The target is a glycosyltransferase involved in cell wall biosynthesis, from Rhodanobacteraceae.

Target sequence: MHIQHWAPPLACYLWPLASMARRRGKRIVVTVHNPHPHEQAGTFKRIEDRLLRSADVLLAHGARGVQSLRDRLGADAPAVCQVAHGMHVRTEPVVATDADYARLGLDVHRRNVLLFGNLRGYKGLDVLLEAWKSASEQLAGTRLIIAGRFWSGKRHLLSRLSARLLGMSEHAERLQTLLLEARSSGNVMLWEGFHSDADLDALIRVSSFAVFPYLRFSGQSGAACRAAEQGRPVLVSHVGGLPELAIDNSWVCIPGDSQMLADKLVEKVMQTSESRGCDQRQLDMVRCFDWARVADDHGAIYRELL

Starting minibinder: MIVTDYFDEDEDDFFLDIYDPDTGERRIYGESEEVAGGYEPARNMPKTDDEEEFQRYTRAIERYLEELLR

A model of the two together, with the target as the first chain:
């Protein structure tokens, strides 16, 4: 049994499940996507440690993650192995066509910067809009496209009570003001709702780069991976796995720093002004995460367990 | 068997994705949807150092998983 462990609280299910599988003679492999413990004490850490110690081998994607697991678990830890991170490697350049712009109703002569995905809560939409506004003169020739769902609404009662009790109405008002200002600017496009894969791929193709200004994050972004796989650079916050997708540190921001984000947006817009195509540096980086290498790494580990 | 745990920000829920690559069978469980008649163990984990309370909690989850998965 191979466990992809992202969410530390779910160790409450995974440890009993691993125990059941082990009693049936199964080997247990755990890939730890968040090797840094956020829970300092209590039952979460106790169960997660039992899960991790019950594994025949632990996997992590980075040398820092491997060392963190070894330090956390001590001398009685299972073997901890590093494995390659997988991404989709494209054999052909992904280039925007005039049909892509026509499909989206976009001017072919205007550069686009893209944020897409489920933009629920605290993915830094407010920080991005502040950054864009503060550099509005320098960014006037560029469109910001924000595409996705801002809210699911499935937990309305508890969400309303929490917002009122925590004083979040002032934050919500600030965000509404930023959105109104963005709509009136003429260079910010808000595409709220569900988008098909074809529409998202077209949005990525017409964009010079994507931006993911997340405030808090512990995993890897599927949206950021999707943009990177199509050879579009990603301007990311220094949270979770996002920095791993950046070409270099010039594409990495401090989370919540709207001024730094504004300065980097201007810099990257100037650097990408001449291309509708892929950035070769981003494509080369994606090849480091080749699924063939991931399969070879995992195959070697599984053979050692047999 | 491949087991993936995650938090879905859209659903505001924890998910367990159980995939058998040999049969192609895939089962996805949301904690608030699939256990709505019972506990939400990940959300409501007891904050305790009492070993007996801890063992009762973990055994209850094991019995639940045995029933769910057979």
């Amino acid at each position: 049994m191979h466990i992809q462990h992202w969410a530390p609280p779910l160790a409450c299910y995974l440890w009993p499940l691993a125990s059941m599988a082990r009693r049936r003679g199964k080997r247990i492999v755990v890939t730890v996507h968040n090797p840094h413990p956020h829970e300092q004490a209590g039952t979460f850490k106790r169960i997660e440690d039992r899960l991790l110690r019950s594994a025949d081998v632990l996997l992590a994607h980075g040398a820092r993650g491997v060392q963190s697991l070894r330090d956390r678990l001590g001398a009685d830890a299972p073997a901890v192995c590093q494995v390659a991170h997988g991404m989709h490697v494209r054999t052909e350049p992904v280039v925007a066509t005039d049909a892509d712009y026509a499909r989206l109703g976009l001017d072919v002569h205007r550069r686009n910067v893209l944020l897409f995905g489920n933009l629920r809560g605290y993915k830094g939409l407010d920080v991005l809009l502040e950054a864009w506004k503060s550099a509005s003169e320098q960014l006037a020739g560029t469109r910001l496209i924000i595409a996705g769902r801002f809210w699911s609404g499935k937990r309305h009662l508890l969400s309303r009570l929490s917002a009122r009790l925590l004083g979040m109405s002032e934050h919500a008002e600030r965000l509404q003001t930023l959105l109104l200002e963005a709509r009136s600017s003429g260079n910010v496009m808000l595409w709220e709702g569900f988008h098909s894969d074809a529409d998202l791929d077209a949005l990525i193709r017409v964009s010079s780069f994507a931006v993911f200004p997340y405030l808090r994050f512990s995993g890897q972004s599927g949206a950021a991976c999707r943009a990177a796989e199509q050879g579009r650079p990603v301007l990311v916050s220094h949270v979770g796995g996002l920095p791993e997708l950046a070409i270099d540190n010039s594409w990495v921001c401090i989370p919540g720093d709207s001024q730094m984000l504004a300065d980097k947006l201007v810099e990257k817009v100037m650097q990408t002004s001449e291309s509708r195509g892929c950035d070769q540096r981003q494509l080369d980086m994606v090849r480091c995460f080749d699924w063939a290498r991931v399969a070879d790494d995992h195959g070697a580990i599984y053979r050692e367990l047999l | 068997m491949i087991v993936t745990d995650y938090f879905d920000e859209d659903e505001d829920d924890f998910f367990l994705d159980i995939y058998d690559p040999d049969t192609g069978e895939r089962r996805i469980y949301g904690e608030s949807e699939e256990v709505a008649g019972g506990y939400e163990p990940a959300r409501n984990m007891p904050k305790t150092d009492d070993e007996e309370e801890f063992q009762r909690y973990t055994r209850a989850i094991e019995r639940y998983l045995e029933e769910l998965l057979r």

Nothing here was tested at the bench, so all structures and effects on binding are a model's predictions.

## Round 1: T48H, D49Q, F54E

T48H, D49Q and F54E together gave far lower predicted affinity than the starting design, and were dropped. The variant could not be placed on the target with confidence, leaving only the old contacts to go on. Binder loop residues Thr48 and Asp49 had just grazed the target, whereas Phe54, in helix 2, had rested against target Thr43, Arg46, Ile47 and Arg50. Trading that ring for a carboxylate is the likeliest cause, although the edits were not tried separately.

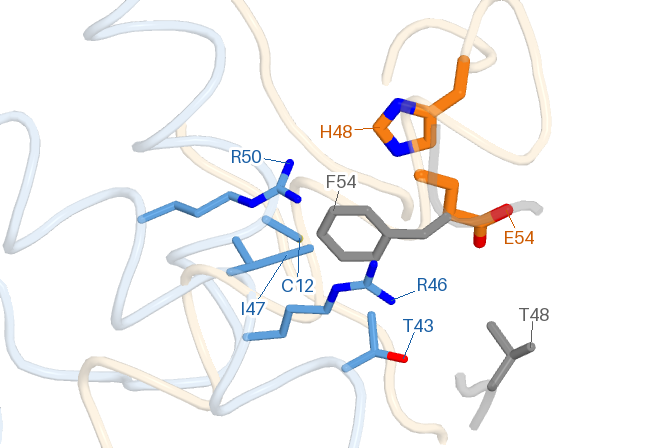
F54E and T48H overlaid on the earlier pose near target Thr43, Arg46, Ile47 and Arg50, with old side chains gray, new ones orange and target residues blue. Here and below, any dashes link polar atoms that lie close in one sampled model; some don't hold up in repeat predictions, and the text doesn't count them.

## Round 2: D13E, D50E, E66L

With D13E, D50E and E66L, predicted affinity was much lower, so the starting design stayed. No reliable bound structure emerged. In the binder, Asp13 of strand 2 had lacked a steady partner, loop residue Asp50 had brushed target Arg46, and Glu66 of helix 2 had lain against target Met20. These modest contacts do not explain so large a loss.

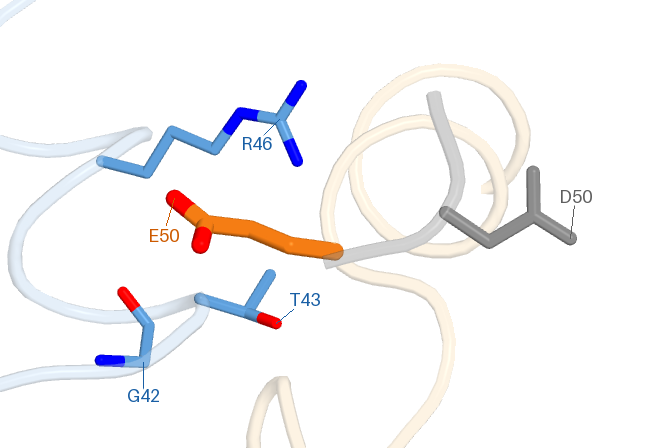
D50E overlaid on the earlier pose, beside target Gly42, Thr43 and Arg46.

## Round 3: E11L

The loop edit E11L left predicted affinity about the same and was not kept. Binder Glu11 had formed a salt bridge with target Lys154, while the leucine only skimmed target Arg155. The bridge was apparently worth little, as is common for ion pairs that compete with water.

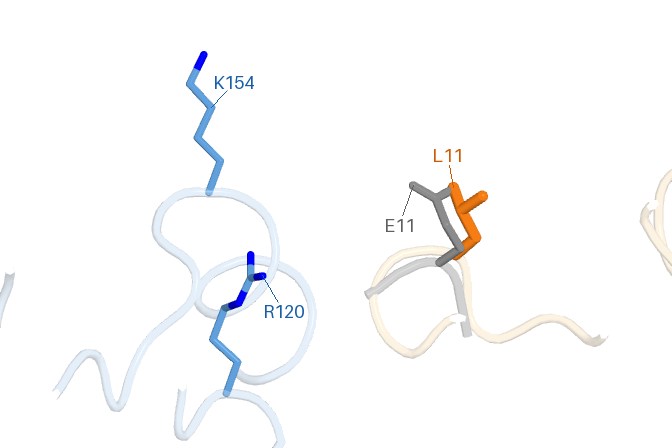
E11L with target Arg120 and Lys154.

## Round 4: E34L

E34L, in binder helix 1, gave higher predicted affinity and became the best design so far. Glu34 had made no lasting contact, but the leucine packed against target Tyr13. An aromatic ring offers a broad surface for a nonpolar side chain, which probably accounts for the gain.

Other contacts shifted too. Binder Leu16 met target Leu10, binder Pro41 met target Cys12, and binder Asp49 paired with target Arg46. Meanwhile, binder Met1 and Val3 lost some packing, and binder Glu11 lost its salt bridge.

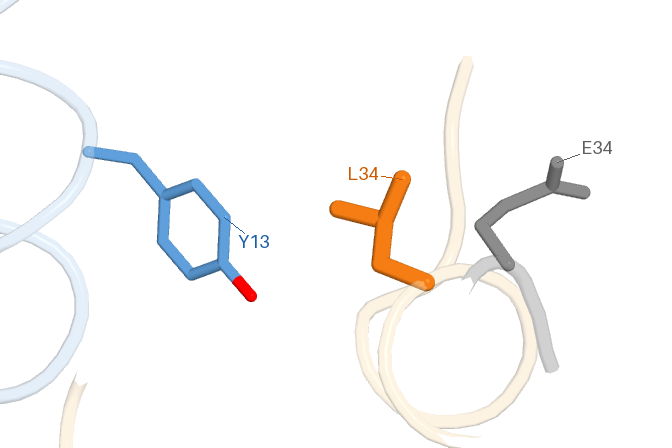
E34L next to target Tyr13.

## Round 5: M1K, E31D, E51P

Combining M1K, E31D and E51P lowered predicted affinity relative to the best design so far, and none was retained. At the binder's N-terminus, Lys1 preserved the backbone hydrogen bond to target His2. In helix 1, Glu31 had leaned on target Leu10, while the shorter aspartate packed against target Leu158 and hydrogen-bonded to its backbone. In helix 2, Pro51 gave up the glutamate's salt bridge to target Arg50. Either the lost bridge or the change of partner could have hurt, but the effects cannot be separated.

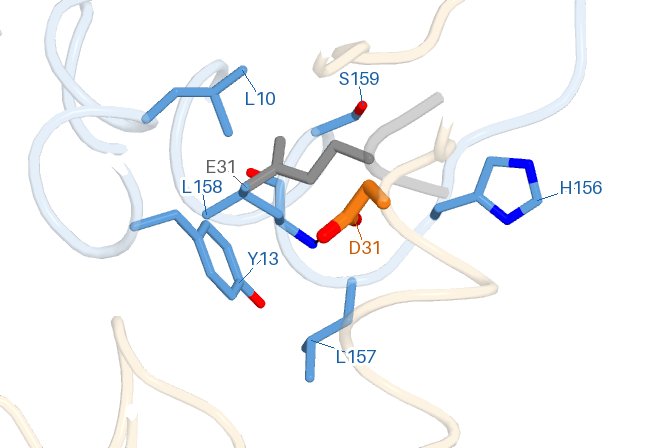
E31D among target Leu10, Tyr13 and the stretch from His156 to Ser159.

## Round 6: V3F, E9F, D49M

V3F, E9F and D49M came next, and predicted affinity was far lower. The variant had no trustworthy placement and was discarded. Binder Val3, in strand 1, had touched target Met1 and shared backbone hydrogen bonds with target His2 and Gln4. In the binder's loops, Glu9 had lightly contacted target Tyr122 and Lys123, and Asp49 had formed a salt bridge with target Arg46. Removing acidic groups near basic ones may have mattered, as may the extra bulk on the paired strand.

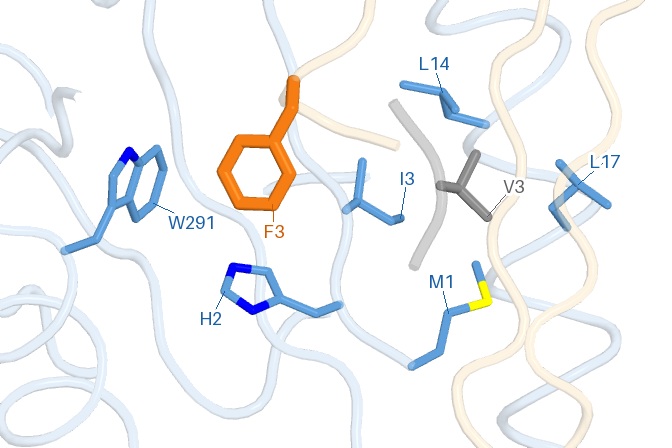
V3F overlaid on the earlier pose, near target Met1, His2, Ile3, Leu14 and Leu17.

## Round 7: M1Y

On its own, M1Y led to lower predicted affinity, so the methionine stayed. Binder Met1 had held target His2 through a backbone hydrogen bond, which tyrosine could in principle also make. Yet the variant's position on the target was uncertain, and the contacts offer no clear reason.

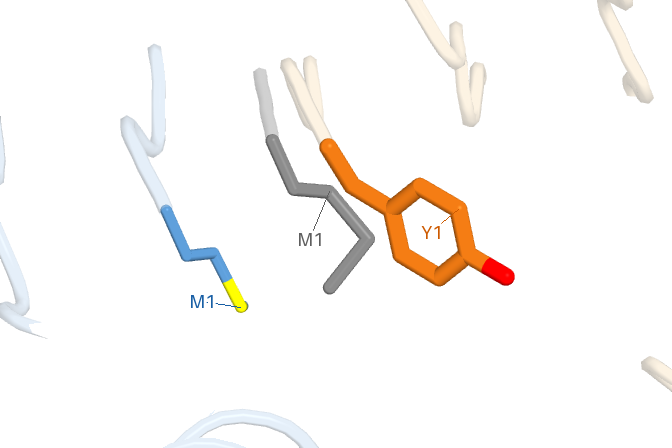
The binder's M1Y edit beside the target's own Met1.

## Round 8: E11L, G38T, P46L

Making E11L, G38T and P46L at once produced higher predicted affinity, and all three were carried forward. Binder Leu11 had no steady contact, like the glutamate it replaced. In helix 1, Thr38 packed against target Tyr13 and hydrogen-bonded to it, where glycine had made no stable contact. Binder Pro46 had offered a backbone hydrogen bond to target Arg46, whereas leucine settled against target Cys12, Phe44 and Ile47.

Nearby, binder Met45 gained target Cys12 and binder Ile61 gained target Tyr13, while binder Leu16 and Pro41 lost packing in that area. Since E11L alone had been neutral, the helix edits probably supplied the benefit by covering this largely nonpolar surface better.

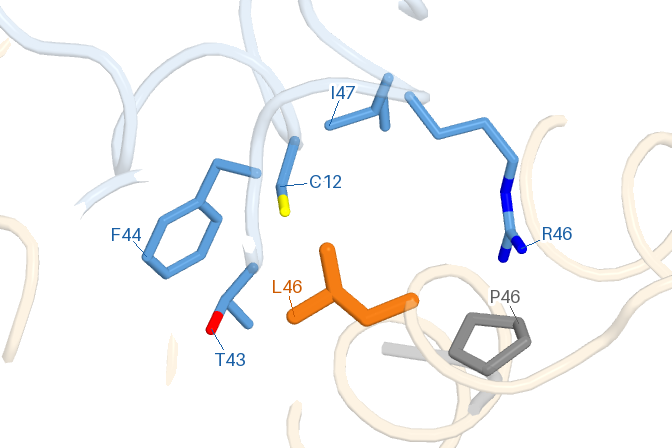
P46L with target Cys12, Thr43, Phe44, Arg46 and Ile47.

## Round 9: L65T

After L65T in binder helix 2, predicted affinity was much lower, and the edit was rejected. Leu65 had spanned target Leu17 and Met20, but threonine reached only Leu17. Threonine is shorter, more polar and less comfortable in a helix, so it may have weakened both the hydrophobic contact and the helix presenting it.

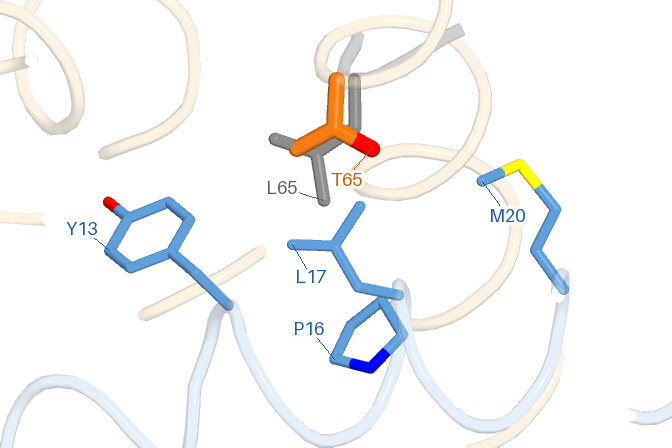
L65T facing target Tyr13, Pro16, Leu17 and Met20.

## Round 10: L46P

L46P restored the binder's original proline and lowered predicted affinity, so leucine remained. The backbone hydrogen bond to target Arg46 returned in place of the packing against target Cys12, Phe44 and Ile47. Binder Pro41 regained its earlier contacts, but binder Thr38 let go of target Tyr13, and binder Met45 of target Cys12.

This reversal isolates one edit from round 8 and shows that Leu46 contributed. It seems to work both through its own contacts and by helping neighboring residues of helix 1 sit against the target.

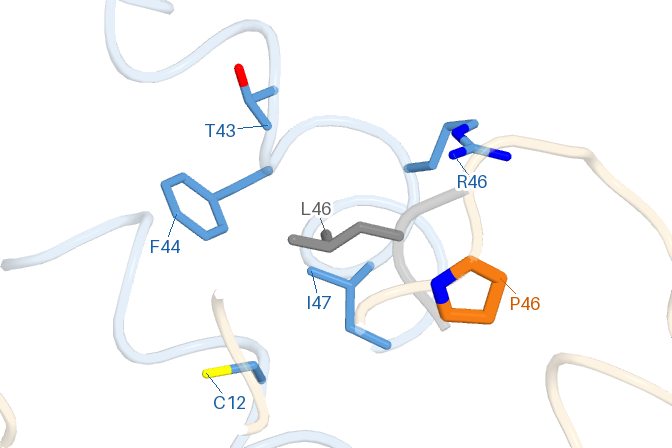
L46P near target Cys12, Phe44, Arg46 and Ile47.

## Round 11: V3Y

V3Y made no appreciable difference to predicted affinity, and valine was retained. Binder Tyr3 kept the backbone hydrogen bonds to target His2 and Gln4 and the contact with target Met1, while also reaching target Ile3 and Leu17. The added contact bought nothing, suggesting that backbone pairing matters more here than side-chain size. Because an aromatic ring fitted, bulk at this position also looks a less likely explanation for round 6.

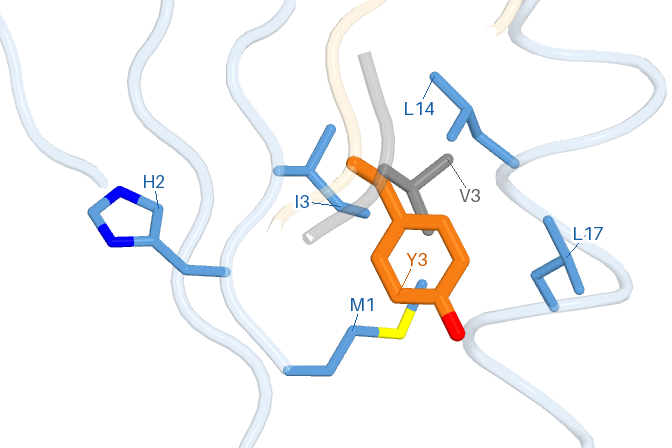
V3Y alongside target Met1, His2, Ile3, Leu14 and Leu17.

## Round 12: K47E

The charge reversal K47E, in binder helix 1, left predicted affinity essentially unchanged and was not adopted. Lys47 had no steady partner, and glutamate came only into glancing contact with target Arg46. A backbone hydrogen bond also appeared between binder Met45 and that arginine. Merely putting an opposite charge nearby, without a salt bridge, seems to have been insufficient.

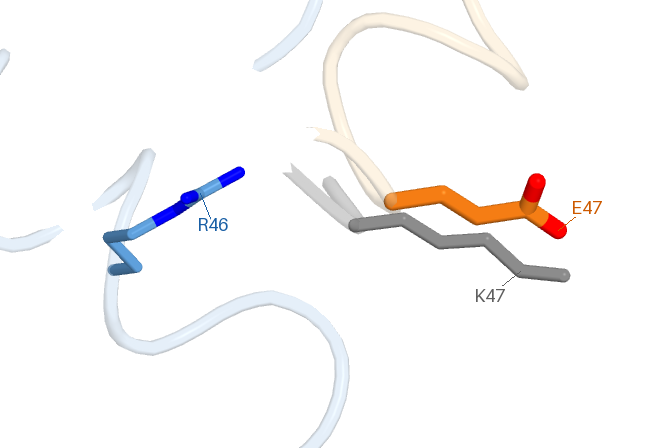
K47E near target Arg46.

## Round 13: A42V

With A42V, also in binder helix 1, predicted affinity was higher, making this the best design so far. Alanine had scarcely reached target Tyr13, while valine packed against both Cys12 and Tyr13 of the target. Its extra methyl groups probably filled a small gap, enough to outweigh valine's weaker preference for helices. No contacts were gained or lost elsewhere, which supports a local explanation.

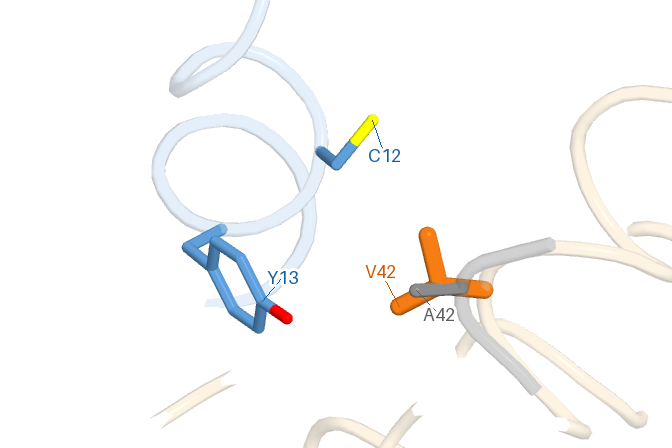
A42V with target Cys12 and Tyr13.

## Round 14: D17S

D17S, in binder strand 2, gave roughly the same predicted affinity and was left out. Neither aspartate nor serine engaged the target steadily. Binder Glu9 picked up a backbone hydrogen bond to target Arg120, with no evident benefit.

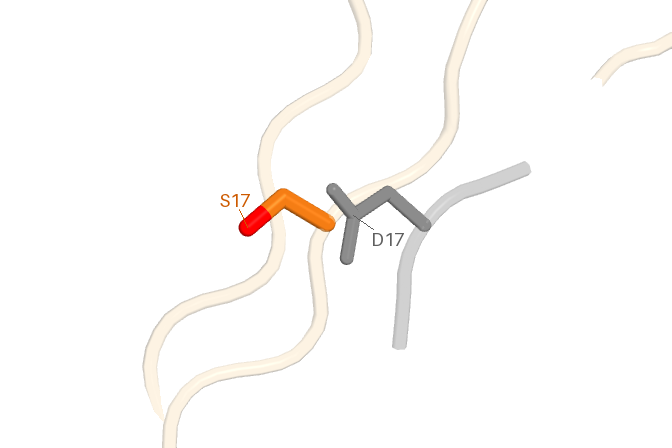
D17S, with no target residue close enough to draw.

## Round 15: K47E

K47E was tried again, now alongside Val42, and predicted affinity stayed level. Neither side chain held a contact with the target this time, and binder Asp10 lost its salt bridge to target Arg120 at no apparent cost. Lysine was kept.

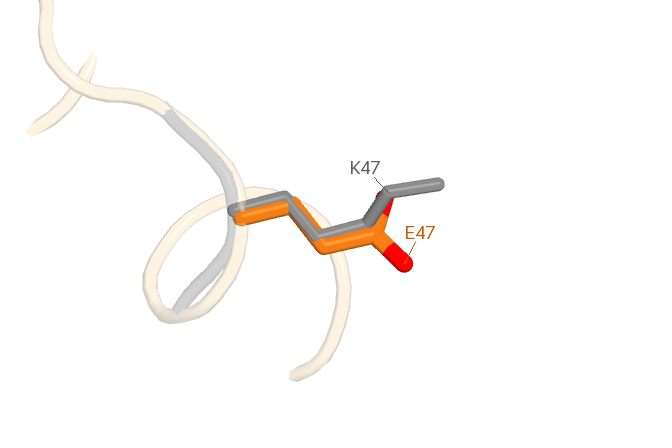
K47E with the old binder overlaid on the new pose and no target residue in range.

## Round 16: I28V

Trimming binder strand 3 with I28V had little effect on predicted affinity, so isoleucine stayed. Neither residue made a stable contact with the target, and the fold presumably tolerated the slightly smaller side chain.

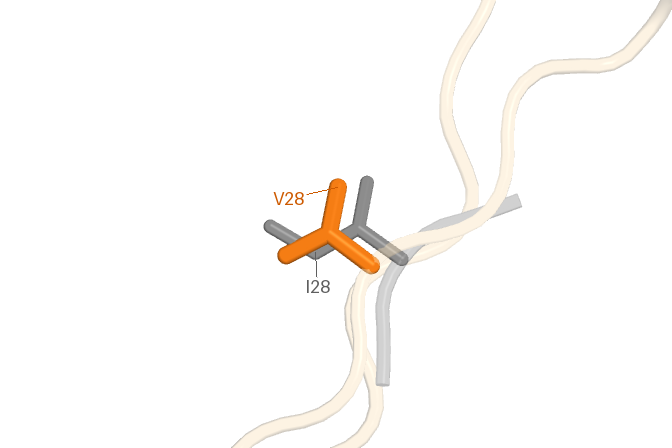
I28V, with no target residue near enough to show.

## Round 17: L16S

L16S, in binder strand 2, resulted in far lower predicted affinity and was discarded. Leu16 had only lightly touched target Leu10, Tyr13, Leu14 and Leu17, and serine kept none of these contacts. Losses spread further: binder Val3 shifted from target Met1 to Leu17, binder Glu9 left target Tyr122, and binder Val35 lost its backbone hydrogen bond to target Tyr13.

Such light contacts hardly account for the size of the drop. Leucine may complete a hydrophobic cluster between the binder's core and the target, where a small polar residue would leave a cavity.

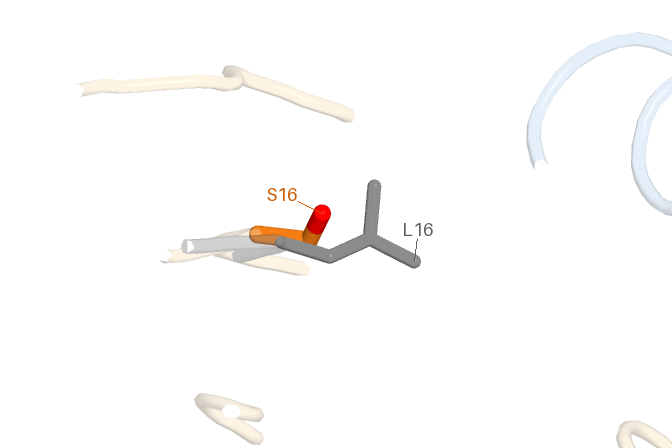
L16S with the old binder overlaid on the new pose and no target residue close enough to draw.

## The final design

The best design overall was the one from round 13, carrying E11L, E34L, G38T, A42V and P46L. Its predicted affinity was far higher than the starting design's, and its interface was modelled with confidence.

Final sequence: MIVTDYFDEDLDDFFLDIYDPDTGERRIYGESELVAGTYEPVRNMLKTDDEEEFQRYTRAIERYLEELLR

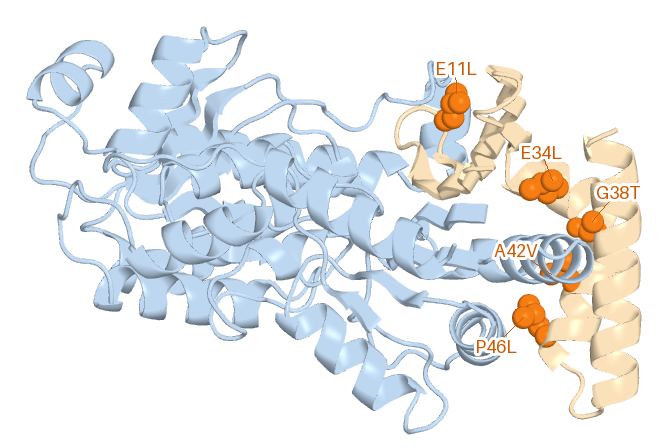
The whole final complex, with the target pale blue, the binder pale orange and side chains that differ from the start as orange spheres.

The predictions favor close, mostly nonpolar coverage of target Cys12, Tyr13, Phe44 and Ile47 by binder helix 1. That meant leucine at binder positions 34 and 46 and valine at 42. Binder Thr38 added a hydrogen bond to target Tyr13, though it was never tested alone. The binder's existing leucines at 16 and 65 mattered greatly, and its Phe54, lying against target Trp15, Ile47 and Arg50, is probably worth preserving too.

The modelled interface also pairs the backbone of binder residues 1, 3 and 5 with the target strand at His2 and Gln4, accepting either valine or tyrosine at position 3. Acidic binder residues meet target arginines: Glu9 and Asp10 with Arg120, Asp12 with Arg155, Glu51 with Arg50, Glu62 with Arg23, and Glu66 with Arg24. Their individual value is unproven, and charge edits at binder positions 11, 17 and 47 changed little.

On these predictions, the things to avoid in the binder are small polar residues at 16 or 65, proline at 46 and tyrosine at 1. The most favored move is to add hydrophobic side chains where helix 1 falls just short of the target's nonpolar surface.